The binder covers a mostly helical surface of Protein TRANSPARENT TESTA 9-like, from Arachis, near the start of the chain shown, which may be a single domain of the protein. All structures and effects on binding described here come from computational prediction, and none from laboratory measurement.

Target sequence: MLDISENSRIEAPLLQYLSIMIQNMDNEHAIYYCFSNGYINSIILHPYELDGGDLAPYYMSFLRAVSGKINRDTLCLLVNVHGDAVVSFPLYTEALRFAHHEEKMIQTVVRTIALNIYNGLRFICYHFTIYLITSSSSRWGKKHD

Starting design, a 68-residue minibinder: ENPVFKYFQYFLKFIPKVLDSKDPSDIKKIVEEFEKWIEENSDDGDGDFNEKIEFRIKQFVKHLLSEL

Here is the predicted structure of the unmutated complex.
């Protein structure tokens, strides 16, 4: 008998509750300090089993919740930068993996995440904008019709 | 600073530990230690905001334990 992974039973409610808590944070001070310890990026980068299961919607909802709390101050806590160069942006790169997902709802979530990131970048330097455009072009050009 | 920051930050620290665990019994121990920490670190702080975060964390713990 092949059961759904026990990790999925734990990971789905974990992501769901965390998403709800983040969505309900209205205090900018609280948001800033919650994002400042790197745990959000650790949670994003955990190797979930997203193929063939039902975990992907919970994961994408979590990414959307995080993206919804992006502002001028918190964006830099989610992006790893050295000098003027972006080293990594886990929220963005993980969301892009789902840009051509078969389910329309997930594609819509990716667009929402991208919009939230773009709006945060309006108050930051040109280099972030170029990085995002270049990464997006590569991903968008890969998939079929 | 704000007591709700303490609970939520610790919750965020706790999450990777749960994710990295492979064994349900280890996950249960981690969740029970977190529950104990919540009880030991509940103080006389601001009522409404702490109550909302603490309540949601307790619901989460109860849900996790029911899955184990």
């Amino acid at each position: 008998m092949l059961d759904i992974s026990e990790n999925s039973r734990i990971e789905a409610p974990l992501l769901q509750y965390l998403s709800i808590m983040i969505q309900n944070m209205d205090n900018e001070h609280a948001i800033y300090y919650c994002f400042s310890n790197g745990y959000i990026n650790s949670i994003i980068l955990h190797p979930y089993e997203l193929d063939g299961g039902d975990l992907a919607p919970y994961y994408m909802s979590f990414l959307r919740a995080v993206s919804g709390k992006i502002n001028r101050d918190t964006l830099c806590l989610l992006v790893n930068v050295h000098g003027d160069a972006v080293v990594s942006f886990p929220l963005y790169t993980e969301a892009l993996r789902f840009a051509h997902h078969e389910e329309k709802m997930i594609q819509t979530v990716v667009r929402t995440i991208a919009l939230n990131i773009y709006n945060g970048l309006r108050f930051i330097c040109y280099h972030f904008t170029i990085y995002l455009i270049t990464s997006s072009s590569s991903r968008w050009g890969k998939k079929h019709d | 600073e704000n007591p709700v920051f303490k609970y939520f930050q610790y919750f965020l620290k706790f999450i990777p530990k749960v994710l990295d665990s492979k064994d349900p019994s280890d996950i249960k121990k981690i969740v029970e230690e977190f529950e104990k920490w919540i009880e030991e670190n509940s103080d006389d702080g601001d009522g409404d905001f702490n109550e909302k975060i603490e309540f949601r964390i307790k619901q989460f713990v109860k849900h996790l334990l029911s899955e184990l």

The starting design has no reliably predicted position on the target, and it serves as the first working design. Each mutant is built from the working design, the best so far, and compared with it. Changes are always to the binder.

What does Lys13Phe/Ile15Val/His63Asn/Leu68Phe do?

Prediction: The mutant comes out about level and is not kept. It does find a pose: in helix 1, Phe13 lies against target Tyr39 and Val15 against target Leu14, Leu18 and Ile43. The terminal Phe68 meets target Ile10, while Asn63 has no lasting partner. These hydrophobic contacts bring no overall gain.

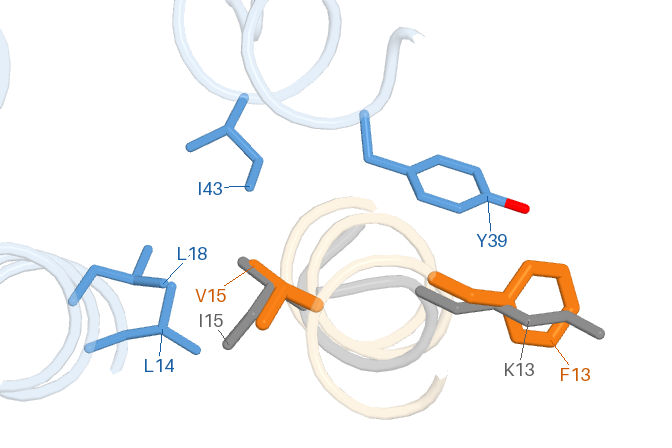
Ile15Val and Lys13Phe near target Leu14, Leu18, Tyr39 and Ile43, with old side chains gray, new ones orange and target residues blue. Dashes in these pictures mark polar contacts in a single prediction; only those that persist from model to model count as bonds in the text.

How does Glu1Asp/Leu12Val/Val18Pro/His63Trp fare?

Prediction: It is computed to be unfavorable and is dropped. Neither design docks reliably, so contacts offer no explanation. Proline at 18 may disturb helix 1, since it lacks a backbone hydrogen-bond donor.

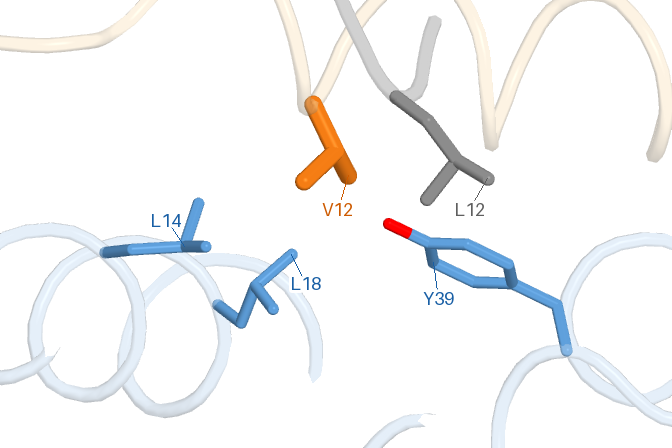
Leu12Val, with the old binder laid onto the new pose, near target Leu14, Leu18 and Tyr39.

What comes of Leu12Ala/Glu67Tyr?

Prediction: The pair comes out behind, and the starting design stays. Helix 1 gives up hydrophobic bulk and helix 3 a negative charge, but placement remains too uncertain to say which matters.

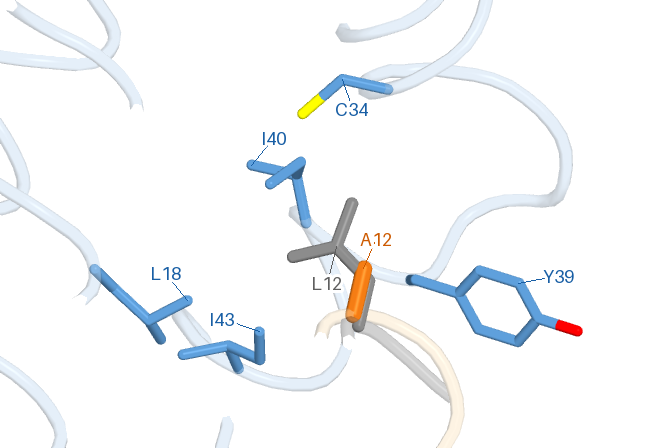
Leu12Ala amid target Leu18, Cys34, Tyr39, Ile40 and Ile43.

What about Lys13Gly/Leu19Arg/Ser21Ala/Ile27Tyr?

Prediction: This set is computed to be unfavorable and is discarded. Again there is no dependable pose to interpret, though glycine at 13 could loosen helix 1.

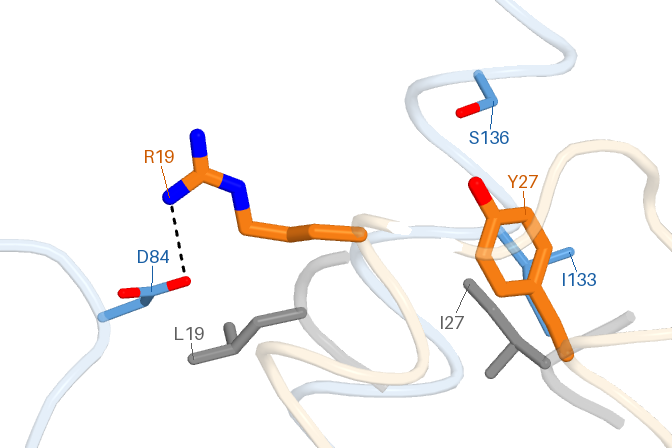
Leu19Arg and Ile27Tyr, with the old binder laid onto the new pose, near target Asp84, Ile133 and Ser136.

What happens with Phe5Ala/Phe60Leu?

Prediction: The mutant comes out far ahead and becomes the working design. The binder now has a defined pose, with Ala5 in helix 1 against target Ala30, and Leu60 in helix 3 on target Pro13, Leu14 and Tyr17. Smaller side chains may let the helices settle closer to the surface, but neither change is tested alone.

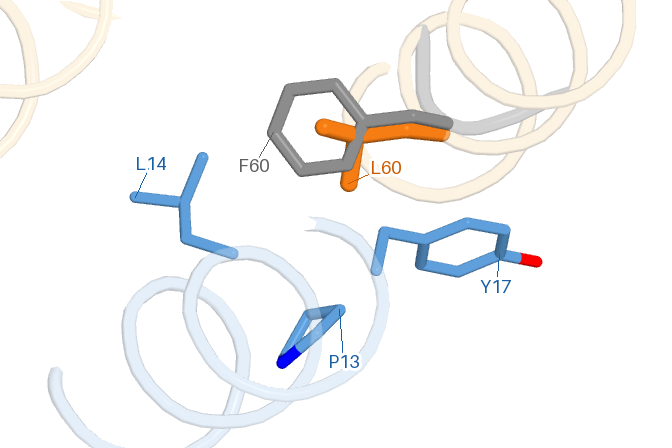
Phe60Leu beside target Pro13, Leu14 and Tyr17.

How does Lys13His/Phe14Tyr/Leu64Val/Glu67Lys compare?

Prediction: It falls far behind and is not kept. Reliable docking disappears, and with it the contacts of Lys13 with target Tyr39, Leu64 with target Ile10 and Leu14, and Phe14, faintly, with target Leu14. Glu67 had formed a salt bridge with target Arg9, so a lysine there could be repelled.

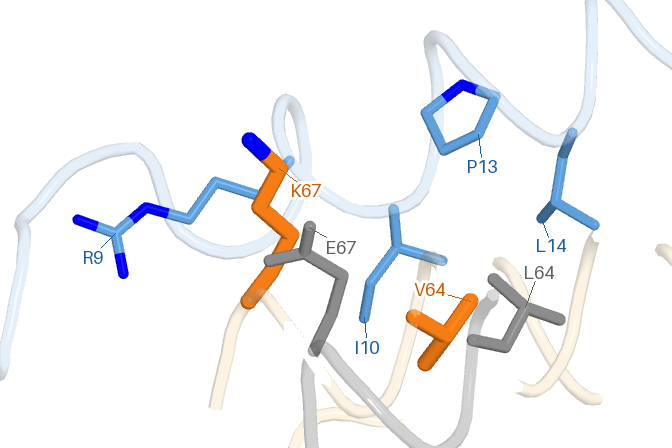
Glu67Lys and Leu64Val near target Arg9, Ile10, Pro13 and Leu14.

What is the effect of Pro16Lys/Arg56Gln/Ile57Val/Leu60Phe?

Prediction: The combination is computed to be strongly unfavorable and is dropped. Position 16 shifts from target Ile43 to Tyr39 and Ser42. Arg56 rested on target Ile20 and Met21, whereas Gln56 only grazes target Tyr17 and Ile20, and the unchanged Glu67 stops leaning on target Arg9. Val57 and Phe60 keep their predecessors' partners. A looser helix 3 is one possible cause.

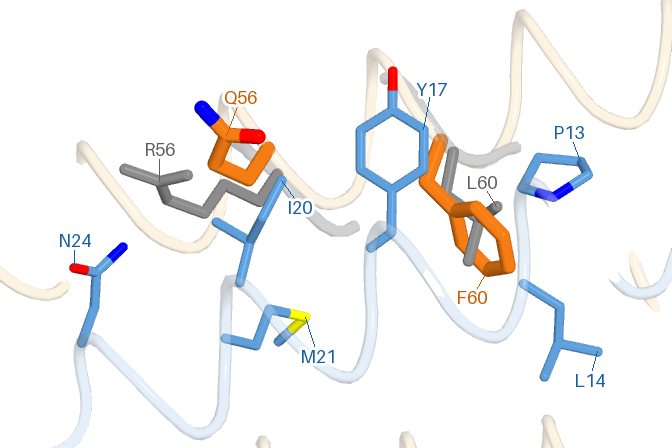
Leu60Phe and Arg56Gln near target Pro13, Leu14, Tyr17, Ile20 and Met21.

Where does Gln9Leu/Ile15Thr/Pro24Arg/Gln59Asn lead?

Prediction: It comes out ahead and becomes the working design. Gln9 hydrogen-bonded to the backbone of target Tyr33; Leu9 instead nestles among target Tyr33, Cys34 and Tyr39, a patch suited to a nonpolar side chain. In helix 2, where Pro24 had no lasting partner, Arg24 reaches target Leu2 and forms a salt bridge with target Glu6. Thr15 retains target Ile43 and exchanges Leu14 for Leu18, while Asn59 nearly lets go of target Tyr17. The new packing and charge pair plausibly outweigh the losses.

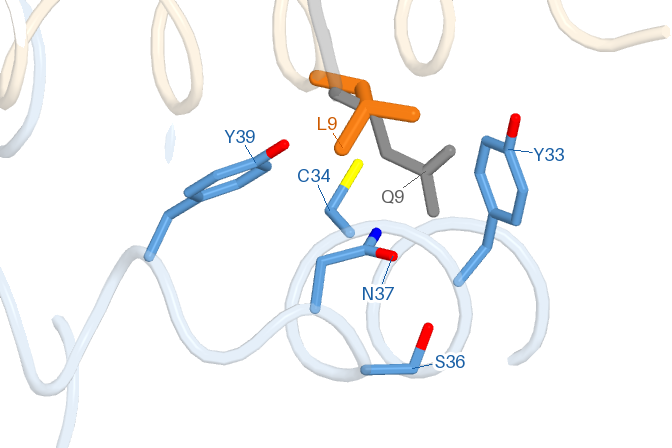
Gln9Leu beside target Tyr33, Cys34 and Tyr39.

What does Phe8Gln/Pro16Leu/Ile53Tyr/Ile57Ala bring?

Prediction: These changes are computed to be favorable, and the mutant is the new working design. Leu16 covers target Tyr39, Ser42 and Ile43, where proline reached only Ile43, and probably suits a helix better. Gln8 keeps target Met21 and Met25 but gives up Ile22 and Cys34. Tyr53 stays on target Met21, which Ala57 leaves. Elsewhere, binder Tyr7 gains a hydrogen bond to target Tyr17 and binder Leu12 reaches target Met21, suggesting that helix 1 has resettled.

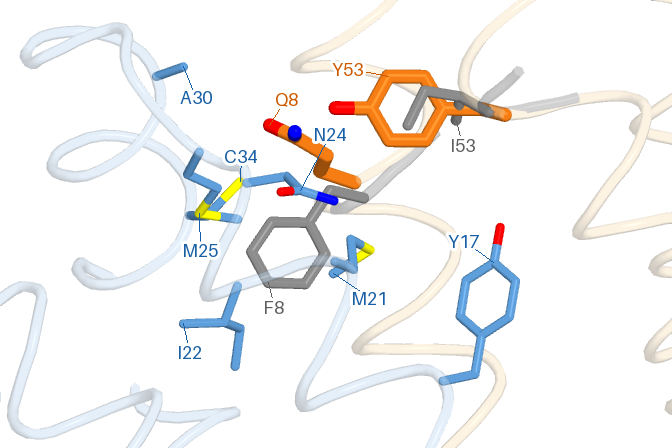
Phe8Gln and Ile53Tyr near target Tyr17, Met21, Ile22, Met25 and Cys34.

How does Phe11Leu/Leu12Ala/Leu19Arg/Arg24Tyr turn out?

Prediction: The mutant lands far behind and is discarded. It no longer docks reliably. Phe11 had covered target Tyr17, Leu18 and Met21; Leu12, target Met21, Cys34, Tyr39 and Ile40; and Leu19, target Glu11, Ile43, His46 and Tyr48. Shrinking or charging these side chains probably strips the hydrophobic center of the interface, and the salt bridge from Arg24 goes too.

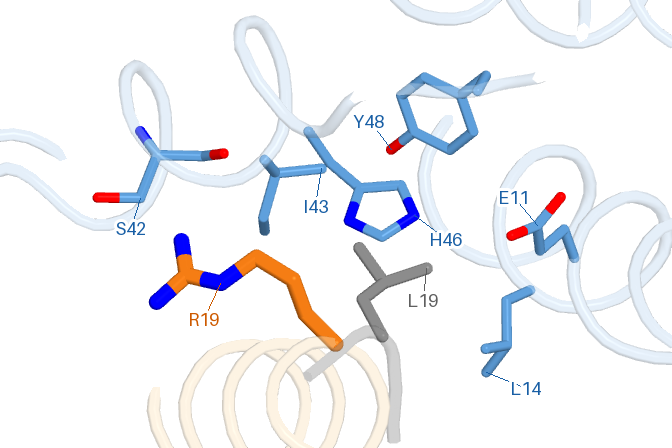
Leu19Arg, with the mutant laid onto the earlier design's pose, near target Glu11, Ile43, His46 and Tyr48.

What follows from Ala5Leu/Phe11Ile/Arg24Tyr/Leu64Phe?

Prediction: It is computed to be strongly unfavorable, so the working design stands. Ile11 misses target Leu18, which the phenylalanine ring reached. Tyr24 touches target Leu2 and Ile10 but cannot form the salt bridge with target Glu6. Leu5 keeps the partners of alanine, and Phe64 adds target Leu14. Binder Tyr7 loses target Tyr17 and binder Leu9 loses target Tyr33, hinting that helix 1 is displaced.

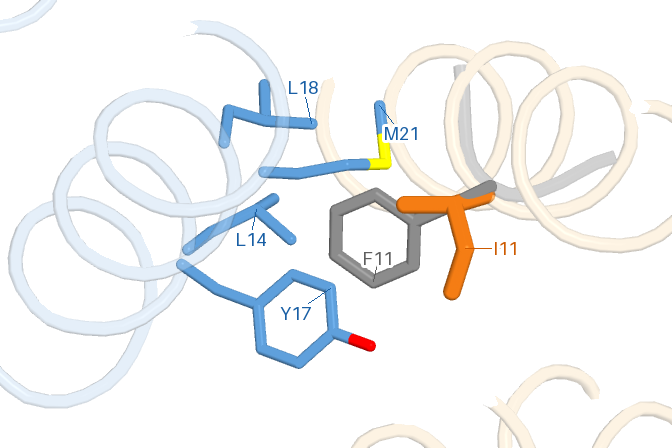
Phe11Ile beside target Leu14, Tyr17, Leu18 and Met21.

How does the binder respond to Glu1Met/Gln8Ala/Asp23Val/Glu67Trp?

Prediction: It comes out far behind, and the changes are dropped. The pose becomes uncertain. Glu1 and Asp23 had little or no contact, so likelier causes are removing Gln8 from target Met21 and Met25, or putting a bulky ring where Glu67 met target Arg9 and Ile10.

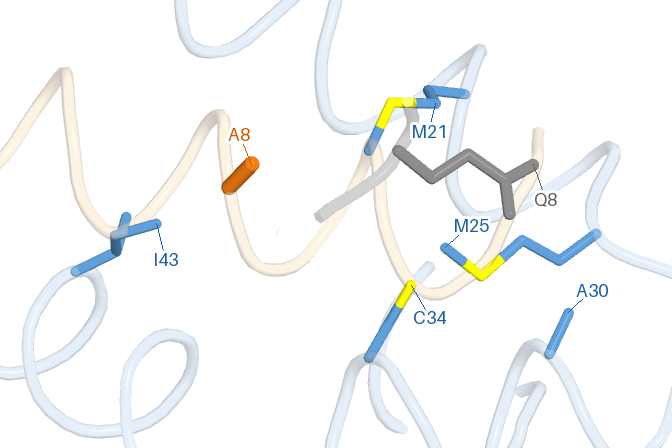
Gln8Ala, with the mutant laid onto the earlier design's pose, near target Met21, Met25, Ala30 and Cys34.

What does Leu19Phe/Arg24Phe/Ile27Thr/Glu67Gln do?

Prediction: It is computed to be roughly neutral and is not adopted. Phe19 trades target Ile43 for Leu14. Phe24 merely rests on target Glu6, Thr27 leaves target Leu2, and Gln67 hydrogen-bonds to target Arg9. Both salt bridges vanish at no clear cost, so neither appears essential.

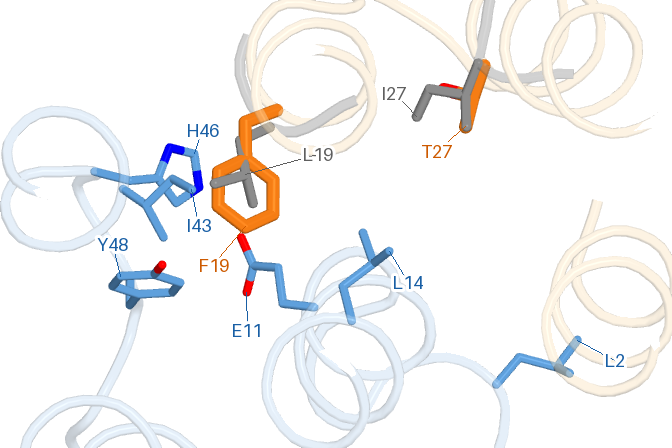
Leu19Phe and Ile27Thr near target Leu2, Glu11, Leu14, Ile43, His46 and Tyr48.

What about Tyr7Glu/Leu19Asn/Leu60Phe/Leu64Met?

Prediction: The mutant comes out about even, leaving the working design in place. Glu7 loses target Tyr17, and binder Glu67 its salt bridge. Asn19 gives up target Glu11 and Ile43 but hydrogen-bonds to target Tyr48. Phe60 adds target Leu14 and Met64 adds target Pro13, perhaps offsetting the losses. Phenylalanine at 60 can evidently be accommodated in this setting.

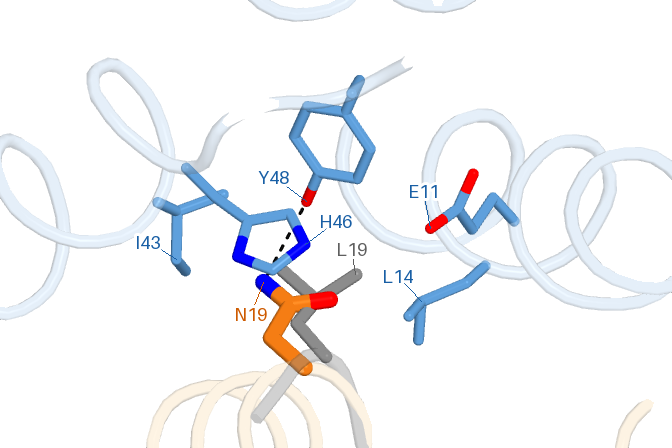
Leu19Asn near target Glu11, Ile43, His46 and Tyr48.

How does Phe11Tyr/Leu19His/Leu60Tyr/Glu67Gln fare?

Prediction: It is computed to be strongly unfavorable and is not kept. Tyr11 retains the contacts of phenylalanine and hydrogen-bonds to the backbone of target Leu14. His19 hydrogen-bonds to target Tyr48, Tyr60 adds target Leu14, and Gln67 only brushes target Arg9. The contacts do not account for so large a drop, though burying hydroxyl groups at 11 and 60 may cost more than it returns.

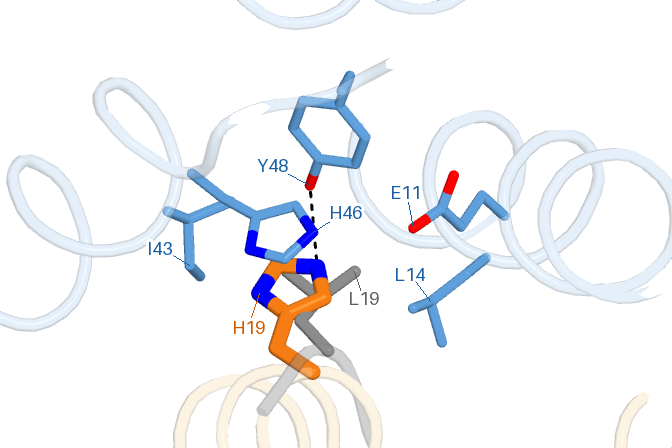
Leu19His near target Glu11, Ile43, His46 and Tyr48.

What comes of Tyr7Trp/Thr15Met/Arg56Val/Leu60Gln?

Prediction: This mutant comes out behind and is dropped. Met15 extends from target Ile43 to Leu14, Leu15 and Leu18, and Val56 stays on target Tyr17, but Trp7 loses that tyrosine. Gln60 hydrogen-bonds to the backbone of target Pro13, yet a polar amide may suit this nonpolar spot poorly. Binder Leu12 also slips off target Ile40.

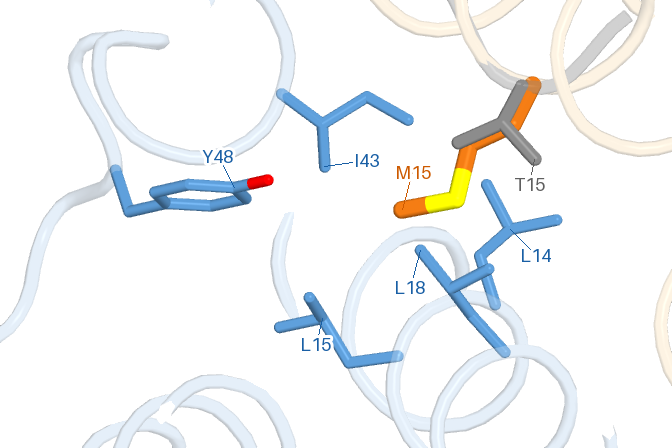
Thr15Met among target Leu14, Leu15, Leu18, Ile43 and Tyr48.

What is the effect of Lys6Arg/Leu16Arg/Leu19Phe/Arg56Gly?

Prediction: It is computed to make little difference and is not adopted. Arg6, like lysine, only skims target Tyr33. Arg16 keeps target Tyr39 and Ser42 but not Ile43, Phe19 again trades target Ile43 for Leu14, and Gly56 hardly reaches target Tyr17. These positions seem fairly forgiving.

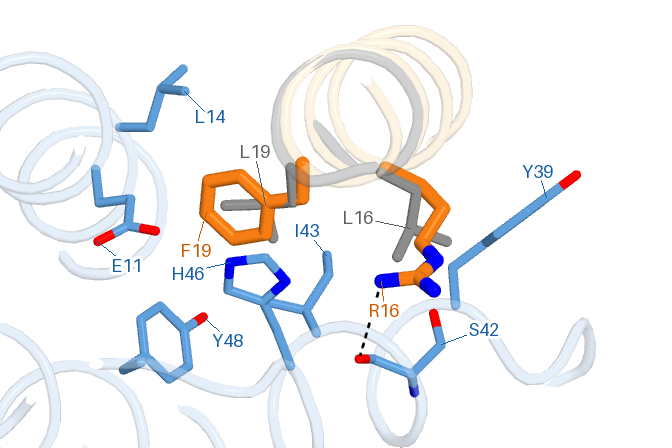
Leu19Phe and Leu16Arg near target Leu14, Tyr39, Ser42, Ile43, His46 and Tyr48.

The best design overall combines Phe5Ala/Phe60Leu, Gln9Leu/Ile15Thr/Pro24Arg/Gln59Asn and Phe8Gln/Pro16Leu/Ile53Tyr/Ile57Ala. It comes out far ahead of the start in the prediction, with a confidently modelled interface.

Final sequence: ENPVAKYQLYFLKFTLKVLDSKDRSDIKKIVEEFEKWIEENSDDGDGDFNEKYEFRAKNLVKHLLSEL

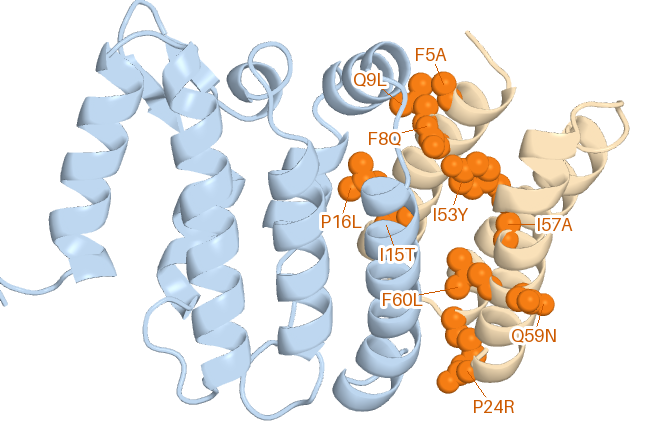
The whole final complex, with the target pale blue, the binder pale orange and side chains that differ from the start as orange spheres.

For this target, the predictions favor a helix with a largely hydrophobic face, supported by a second helix alongside. Because changes always come in groups, preferences at single positions are inferences. On binder helix 1, they favor Phe11 over target Tyr17, Leu18 and Met21, and Leu12 among target Met21, Cys34, Tyr39 and Ile40. Around these sit a small Ala5 at target Ala30, Gln8 along target Met21 and Met25, Leu9 at target Tyr33, and Leu16 at target Tyr39 and Ile43. Binder position 19, by target His46 and Tyr48, accepts leucine, phenylalanine or asparagine.

On helix 3, the predictions favor nonpolar side chains: leucine or possibly phenylalanine at 60, on target Pro13 and Tyr17, and leucine or methionine at 64, on target Ile10. At the edge, binder Arg24 and Glu67 complement target Glu6 and Arg9, although neutral replacements can be tolerated.

The changes to avoid are those seen only in mutants predicted to fall behind: replacing Phe11, shrinking Leu12, arginine at 19, tyrosine or glutamine at 60, and lysine or a large aromatic ring at 67. An added contact or hydrogen bond is not in itself enough to improve predicted binding.